Designing a minibinder for a Saprospira thioesterase domain-containing protein

The target is a thioesterase domain-containing protein from Saprospira.

Target sequence: MSKEKIAFVKAHEGQHIEGNISGLGAWLNAKILSVNEKTGMLQLEFEVRPDMLNPMSSLHGGAISAILDESMGMQLFVLSEDRAYYATSLQLDFVRAAFEGQKVIAQPELIRIGKRSANMRCLLLDQEGKVLAHGSSNYLQIPSS

Starting binder sequence: KKASYLYLWVKEFRKYPIDVEQVKRALRRLFEGERLEEILRKVDAAGSNDELVEVLKEVFESE

The predicted pose of the binder on its target:
Amino acid sequence: MSKEKIAFVKAHEGQHIEGNISGLGAWLNAKILSVNEKTGMLQLEFEVRPDMLNPMSSLHGGAISAILDESMGMQLFVLSEDRAYYATSLQLDFVRAAFEGQKVIAQPELIRIGKRSANMRCLLLDQEGKVLAHGSSNYLQIPSS
Amino acid sequence: KKASYLYLWVKEFRKYPIDVEQVKRALRRLFEGERLEEILRKVDAAGSNDELVEVLKEVFESE
């Protein structure tokens, strides 16, 4: 676990993540809502924007998928030490609709991090703490070259 | 003001191949005008990932 990375994200608590190298990640426009300085656990906030809606005017399942994937990837980045991981699975369930203008809160959780693999899960909540979605991912380490 | 992951990400992963065009696209999302042109010239002049890290350090630590 990298203390330097945890200190960095803690210092930017309350701010949007700028400079995401991924265009999809930048489009999501995550805000660091909170950082547990002891554990490095993040809460990330996202706003439901008009271009994130499905035809029924709720948060698109594809956007929820991207939010969960980005949040788990960010949490893994903060907790890893000089290792890159590639997601090999994404499983999720949609529980409750969210609507334009709402803030949604991702709570990624490290299940396990090892030399060659990692496992993550994530909750997505509304501002009242109701579960909107949840998911999990498995990761394999990318060899450096 | 600028909680920039670009510098942190590039610094962490400089031992991997880095797609410089994606770095430049990220910079275009953050900067504009003459400042952007100055930054992109420095990025283009970087001959290695380590030099790229130094360019980004100067860009984001000047805040």
């Amino acid at each position: 676990m990298s203390k330097e990375k945890i200190a960095f994200v803690k210092a930017h608590e309350g701010q949007h993540i700028e400079g995401n190298i991924s265009g999809l990640g930048a489009w999501l426009n995550a805000k660091i809502l909170s950082v547990n300085e002891k554990t490095g656990m993040l809460q990330l906030e996202f706003e439901v924007r008009p271009d994130m809606l499905n035809p029924m005017s709720s948060l698109h399942g594809g956007a929820i998928s991207a939010i969960l994937d980005e949040s788990m990837g960010m949490q893994l980045f903060v907790l890893s030490e000089d290792r890159a991981y590639y997601a090999t699975s994404l499983q999720l369930d949609f529980v409750r609709a969210a609507f334009e203008g709402q803030k949604v809160i991702a709570q990624p959780e490290l299940i396990r991090i090892g030399k060659r693999s990692a496992n993550m899960r994530c909750l997505l909540l509304d501002q009242e703490g109701k579960v909107l979605a949840h998911g999990s991912s498995n990761y394999l380490q990318i060899p450096s070259s | 003001k600028k909680a920039s992951y670009l510098y942190l990400w590039v610094k962490e992963f400089r031992k991997y191949p880095i797609d410089v065009e994606q770095v430049k696209r990220a910079l275009r999302r953050l900067f504009e005008g003459e400042r952007l042109e100055e930054i992109l010239r420095k990025v283009d002049a970087a001959g290695s990932n380590d030099e790229l890290v130094e360019v980004l350090k100067e860009v984001f630590e000047s805040e």

All the structures and effects on binding that follow are computed predictions, and none is a laboratory measurement.

Variant 1. We begin with L8F+R29K, and predicted affinity falls. In the binder's first helix, Leu8 lies against the target's Lys5, Phe8 and Phe77; the phenylalanine reaches only Glu4 and Phe8. In the second helix, Arg29 hydrogen-bonds to the target backbone at Asn20 and Ile21, and lysine, with its smaller charged group, makes neither bond. Either loss could be responsible, and the starting design remains our template.

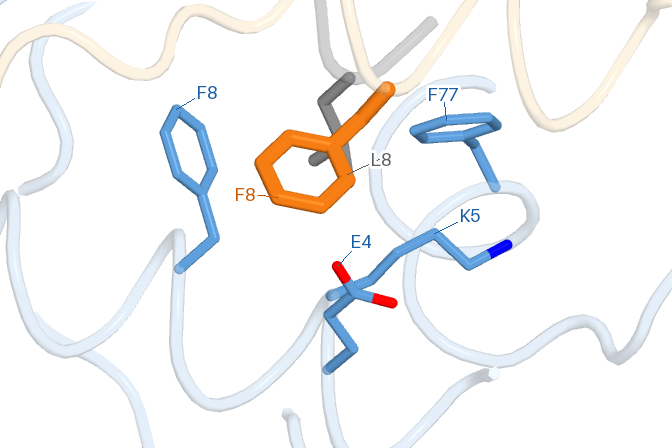
L8F beside target Glu4, Lys5, Phe8 and Phe77, with the old side chain gray, the new one orange and the target's residues blue. Here and below, any dashes link polar atoms that lie close in one sampled model; only those that persist from model to model count as bonds in the text.

Variant 2. E12H leaves the score essentially unchanged. The binder's Glu12, in the first helix, forms a salt bridge with target Lys5 but also sits near the like charge of Asp82. Histidine gives up both the attraction and the repulsion while staying against target Phe77, so the effects may cancel. We keep the template.

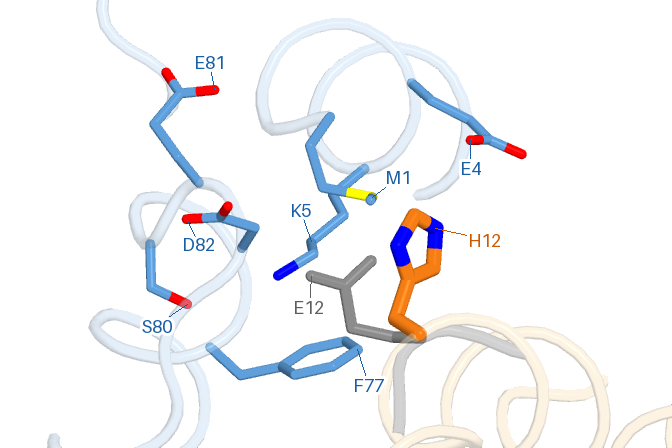
E12H among target Glu4, Lys5, Phe77 and Asp82.

Variant 3. A3L+S4K is inferior by the score. Both original residues, at the start of the first helix, only graze the target. Leu3 finds no lasting partner, and Lys4 leans on target Phe8. Meanwhile the binder's Leu6 loses its backbone hydrogen bond to target Gly19, which suggests that the larger side chains shift this end of the helix.

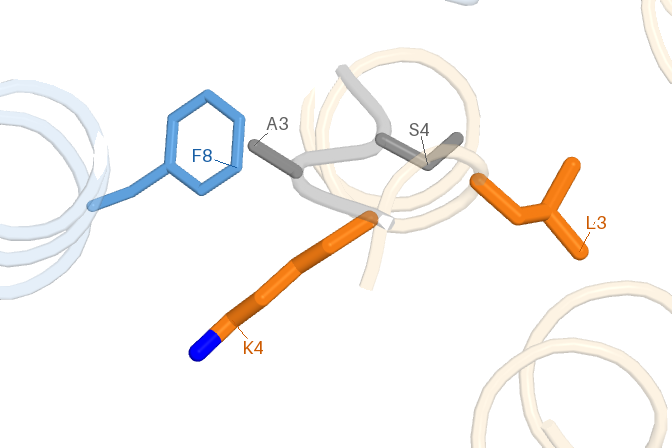
A3L+S4K near target Phe8, with the old binder overlaid on the new pose.

Variant 4. With E12H+F13Y, predicted affinity rises. This time the binder's His12 hydrogen-bonds to target Glu4 and Asp82 and rests against Lys5 and Phe77. Its neighbor Tyr13 touches target Phe77 and Ala84, just as the phenylalanine did. Since E12H alone made no difference, the tyrosine seems to matter, perhaps by helping to position the histidine, although we have not seen it on its own. This pair becomes the template.

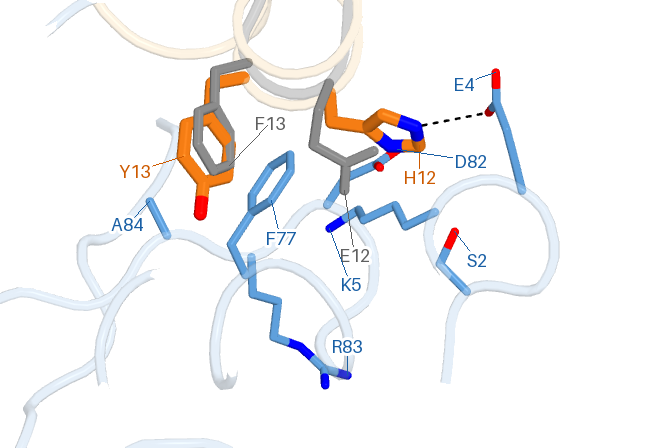
E12H+F13Y with target Glu4, Lys5, Phe77, Asp82 and Ala84.

Variant 5. K2T lowers predicted affinity. Neither lysine nor threonine at this position in the binder's N-terminal loop holds a contact with the target. Farther along, the binder's His12 loses its hydrogen bonds to target Glu4 and Asp82, but the contacts do not show how so distant a substitution would cause that.

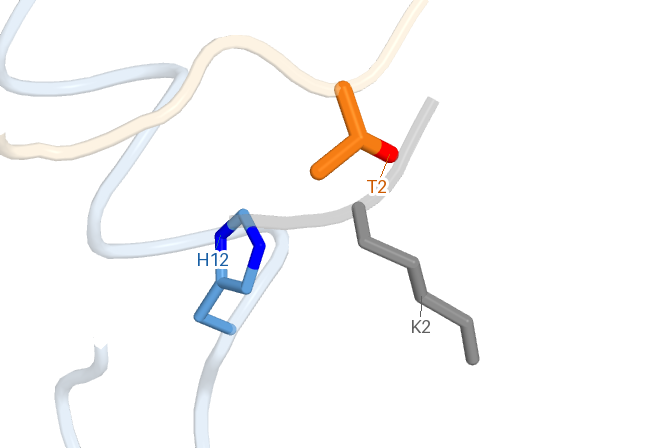
K2T near target His12, with the old binder overlaid on the new pose.

Variant 6. For Y16I+A26L, predicted affinity falls sharply. In the template, Tyr16 extends from the loop after the first helix, hydrogen-bonds to the target backbone at Ala84 and Ile142, and also lies along Pro143 and Ser144. Ala26, in the second helix, just brushes target Asn20 and Ile21. The variant cannot be placed on the target with confidence, so we have no new contacts to read. Isoleucine lacks the tyrosine's ring and hydroxyl, but leucine's added bulk may contribute too.

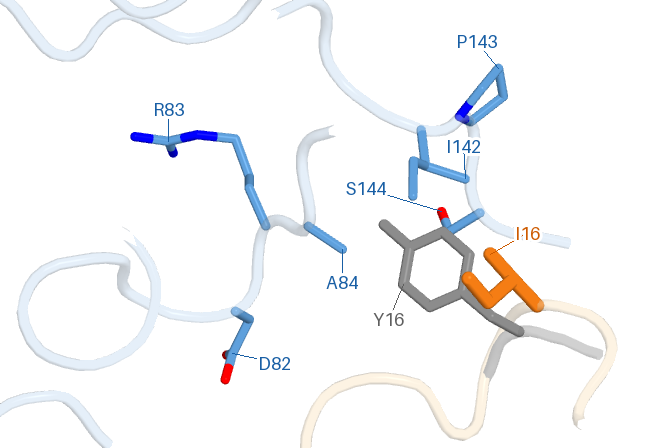
Y16I with target Ala84, Ile142, Pro143 and Ser144.

Variant 7. K11N+H12R is far inferior by the score. The binder's Lys11, in the first helix, has a salt bridge to target Glu4, and the short, neutral asparagine loses touch altogether. Arg12 forms salt bridges with target Glu4 and Asp82, yet brings its positive charge close to Lys5. New salt bridges evidently do not guarantee a better prediction, and the lost lysine and the repulsion are both plausible costs.

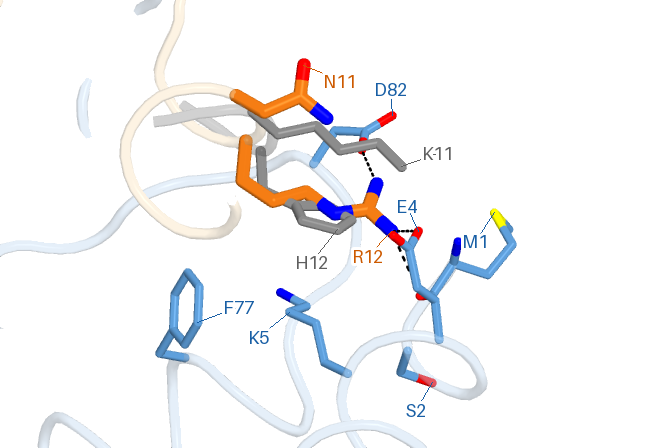
K11N+H12R around target Glu4, Lys5, Phe77 and Asp82.

Variant 8. Next comes K1Q+Q22F, and predicted affinity drops. The binder's first residue skims target His12 in either form. In the second helix, Phe22 keeps the glutamine's contact with target Ile21 and adds Ser22, while the binder's His12 comes away from target Phe77. That loss may offset the added surface, though we cannot assign it to either substitution.

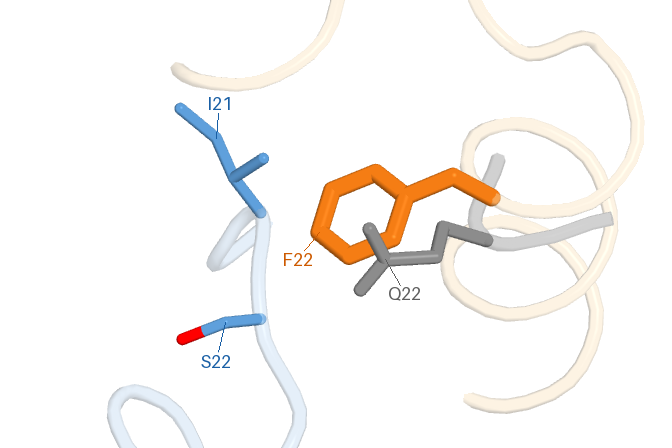
Q22F beside target Ile21 and Ser22.

Variant 9. Y5Q+K11S brings a large fall in predicted affinity. The binder's Tyr5, in the first helix, nestles among target Phe8, Ile17, Gly19, Asn20, Met74 and Phe77, a largely hydrophobic setting that suits an aromatic ring. Glutamine no longer reaches Gly19, Met74 or Phe77. Ser11 also gives up the salt bridge to target Glu4, so two likely anchors are weakened at once.

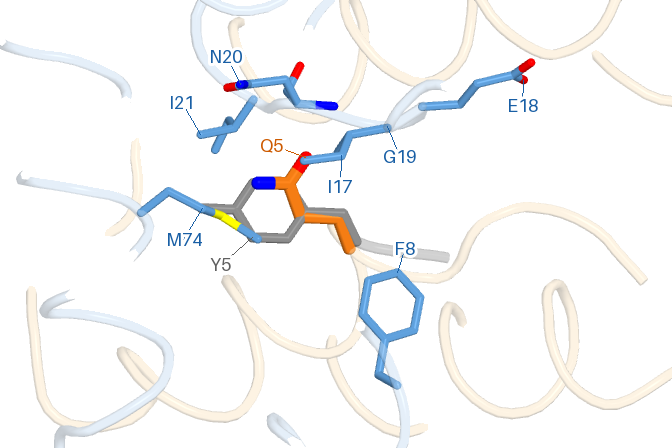
Y5Q among target Phe8, Ile17, Gly19, Asn20 and Met74.

Variant 10. Y16K, on its own, is much inferior by the score. Lysine touches target Ile142 and hydrogen-bonds to the backbone of Pro143, but loses the tyrosine's bonds to Ala84 and Ile142. The binder's Leu8 and Trp9 also lift away from target Phe77. A flexible, charged chain appears to be a poor replacement for a ring that bridges two target loops.

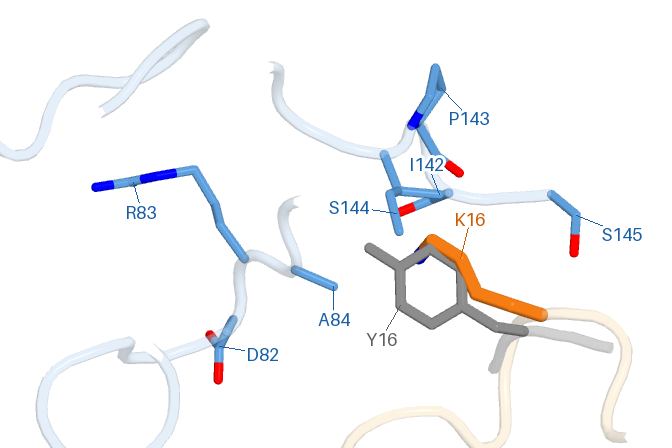
Y16K with target Ala84, Ile142, Pro143 and Ser144.

Variant 11. With A3L alone, predicted affinity holds about level. Leucine settles against target Ala7 and Phe8, more contact than alanine makes, while the binder's His12 loses its hydrogen bond to target Asp82. The template stays. This result points toward S4K as the liability in variant 3, although the template has changed since then.

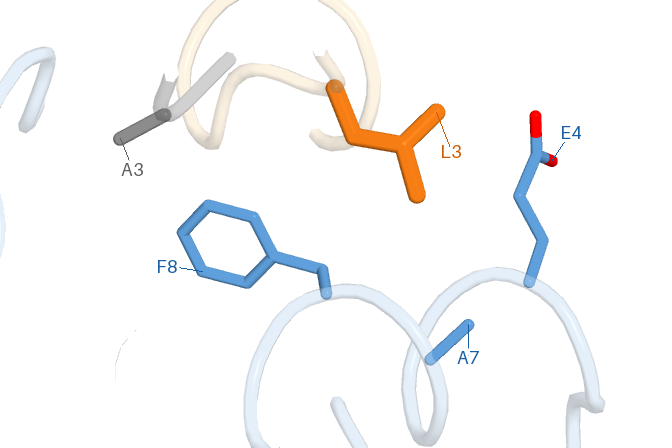
A3L near target Glu4, Ala7 and Phe8, with the old binder overlaid on the new pose.

Variant 12. Predicted affinity falls with K11E. The salt bridge to target Glu4 gives way to two neighboring negative charges, and the binder's His12 trades its hydrogen bonds to target Glu4 and Asp82 for bonds to Lys5 and the Arg83 backbone. With the asparagine and serine variants, this suggests that position 11 benefits from a positive charge.

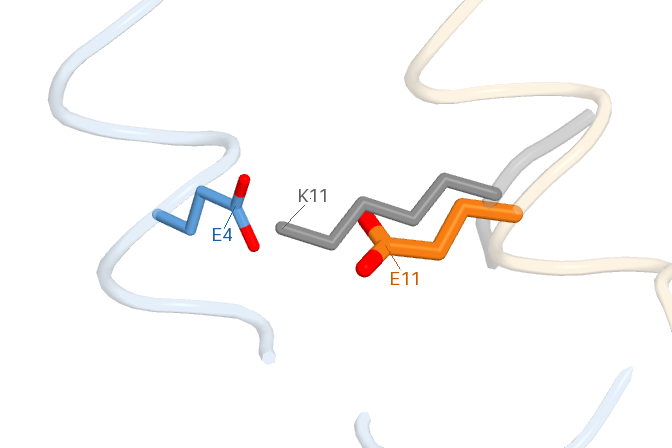
K11E facing target Glu4.

Variant 13. Y16G is inferior by the score. Without a side chain, this binder position loses its hold on target Ala84 and Ile142 and retains only a faint contact with Ser145. The penalty is smaller than with lysine, so an ill-suited side chain here may cost more than an empty space.

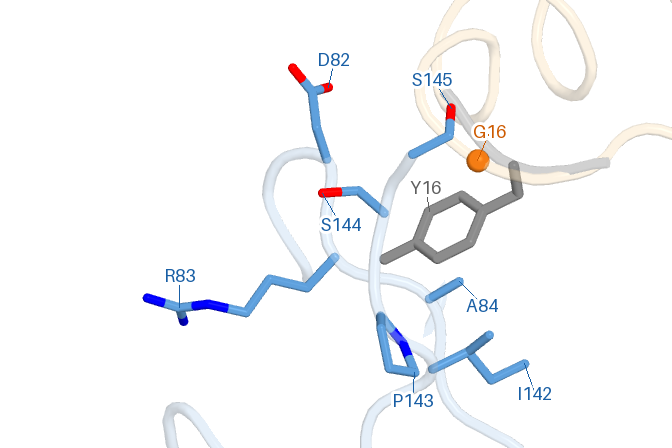
Y16G with target Ala84, Ile142, Pro143, Ser144 and Ser145.

Variant 14. W9Q+K15N raises predicted affinity. In the first helix, Trp9 rests against target Ile21 and Phe77. Glutamine keeps both contacts, adds Asn20, and hydrogen-bonds to the backbone of Gly19 and Ile21, as its amide is well equipped to do. In the following loop, Lys15 hardly reaches target Ser144, whereas Asn15 uses its backbone to hydrogen-bond to Ser145. The binder's Leu8 loses target Lys5 and Phe77, and its His12 shifts from target Glu4 toward Lys5, Glu81 and Asp82. Either substitution could supply the gain, and both enter the template.

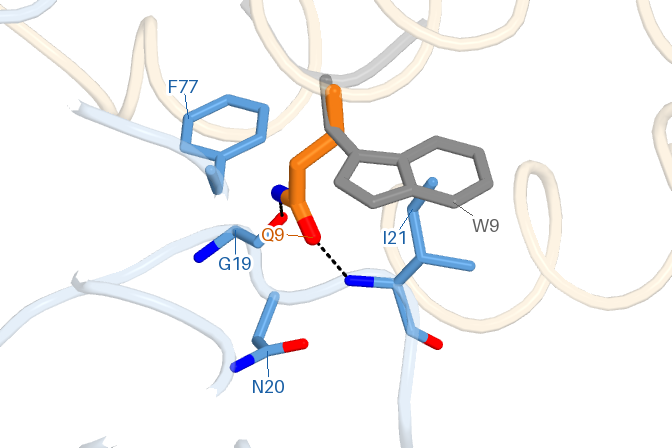
W9Q beside target Gly19, Asn20, Ile21 and Phe77.

Variant 15. Q9W+H12Q proves inferior by the score. The restored tryptophan still touches target Ile21 and Phe77 but lacks the glutamine's backbone hydrogen bonds. Gln12 preserves much of the histidine's network, exchanging a bond to the target's Arg83 backbone for one to Ser80. The loss at position 9 is the more obvious explanation, though this pair does not isolate it.

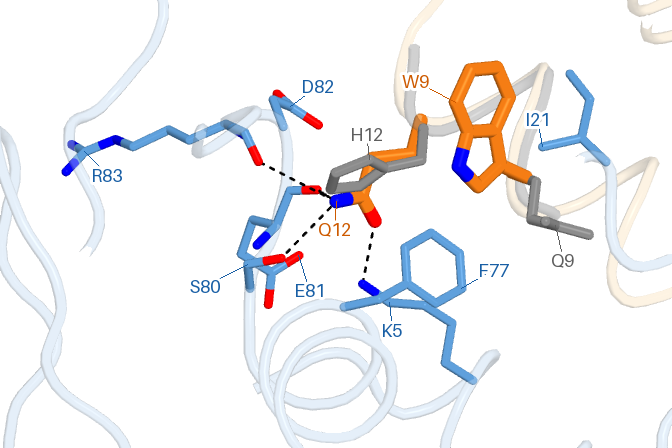
Q9W+H12Q with target Lys5, Ile21, Phe77, Ser80, Glu81 and Arg83.

Variant 16. With S4F+L30R, predicted affinity declines. The binder's position 4 touches target Phe8 whether it is serine or phenylalanine. In the second helix, Leu30 lies against target Glu18 and Gly19, and arginine replaces that fit with a salt bridge to Glu18. The binder's Gln9 also swaps its bond to the target's Gly19 backbone for one to Asn20. The new charge pair may not repay the lost packing.

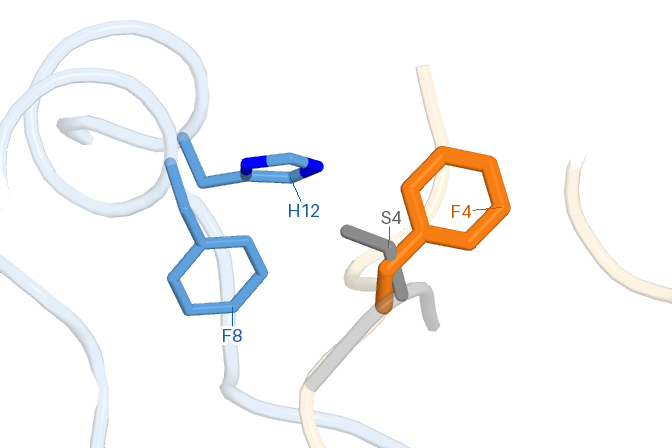
S4F near target Phe8 and His12.

Variant 17. P17D+A26L sends predicted affinity steeply down. The binder's loop residue Pro17 only brushes target Ser145, and aspartate makes no lasting contact. Leu26 presses against target Gly19 and Ile21, while the binder's Leu6 loses its contact and backbone hydrogen bond with Gly19. Leucine may be crowding this target loop, which would fit variant 6, but removing the proline could also loosen the binder's own loop.

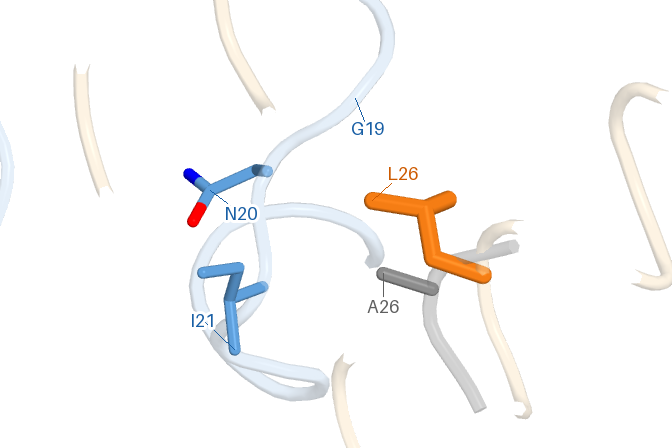
A26L against target Gly19, Asn20 and Ile21.

Variant 18. Q9W+Y16L is inferior to the template by the score. Tryptophan again forfeits the hydrogen bonds to the target backbone at Gly19 and Ile21. Leu16 retains only target Ile142 from the tyrosine's partners and has no hydroxyl to offer. Both substitutions remove polar contacts, and we cannot divide the cost between them.

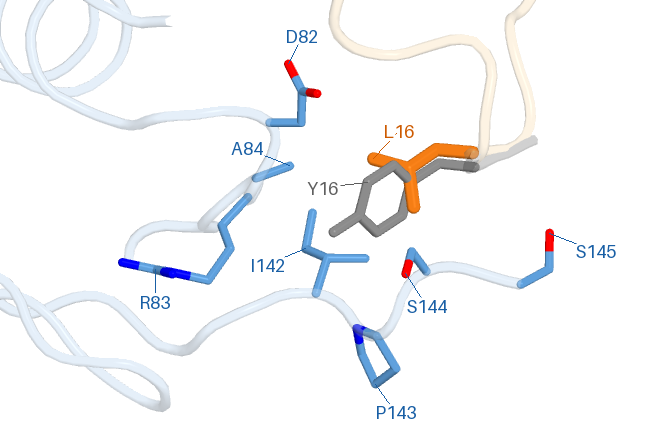
Y16L with target Ala84, Ile142, Pro143 and Ser144.

Variant 19. F60K is superior by the score. This position, in the binder's fourth helix, has no persistent target contact before or after, and the one change at the interface is the loss of the backbone hydrogen bond between binder Leu6 and target Gly19. The contacts do not explain the gain, which might arise within the binder itself. The substitution joins the template.

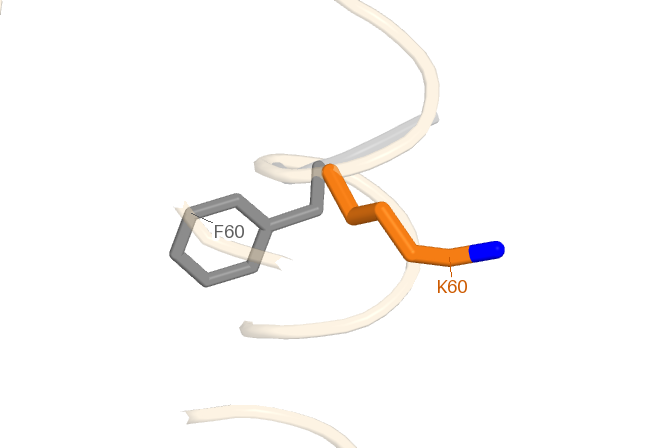
F60K, with no target residue near enough to be drawn.

The best design overall is therefore variant 19, which carries W9Q+E12H+F13Y+K15N+F60K. It is far superior to the starting design by the score, and its interface is predicted with confidence.

Final binder sequence: KKASYLYLQVKHYRNYPIDVEQVKRALRRLFEGERLEEILRKVDAAGSNDELVEVLKEVKESE

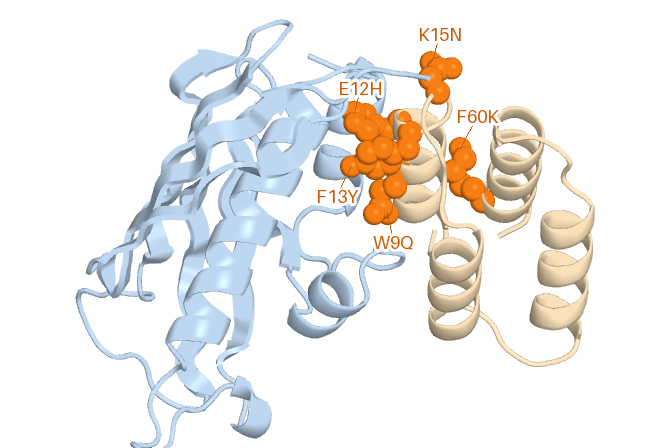
The final complex, with the target pale blue, the binder pale orange and the side chains that differ from the start as orange spheres.

So what does this target want from a binder? The predictions favor a first helix that covers the hydrophobic patch around target Phe8, Met74 and Phe77, with an aromatic Tyr5 at its center and Leu6 and Leu8 alongside. Around it, they favor polar groups that meet the target's backbone: Gln9 at Gly19 and Ile21, Arg29 at Asn20 and Ile21, and Asn15 at Ser145. Binder Leu30 covers target Glu18 and Gly19. Position 12 does well as histidine, between target Lys5 and Asp82, when paired with Tyr13 against target Ala84. Most of these preferences are inferred from paired substitutions.

The firmest evidence concerns binder Tyr16, whose ring and hydroxyl suit the space between target Ala84 and Ile142, and Lys11, whose positive charge complements target Glu4. The predictions argue against replacing either and, more tentatively, against bulk at binder positions 4 and 26 or arginine at 12 and 30. They favor retaining Lys2 and Lys60, for reasons the interface does not reveal.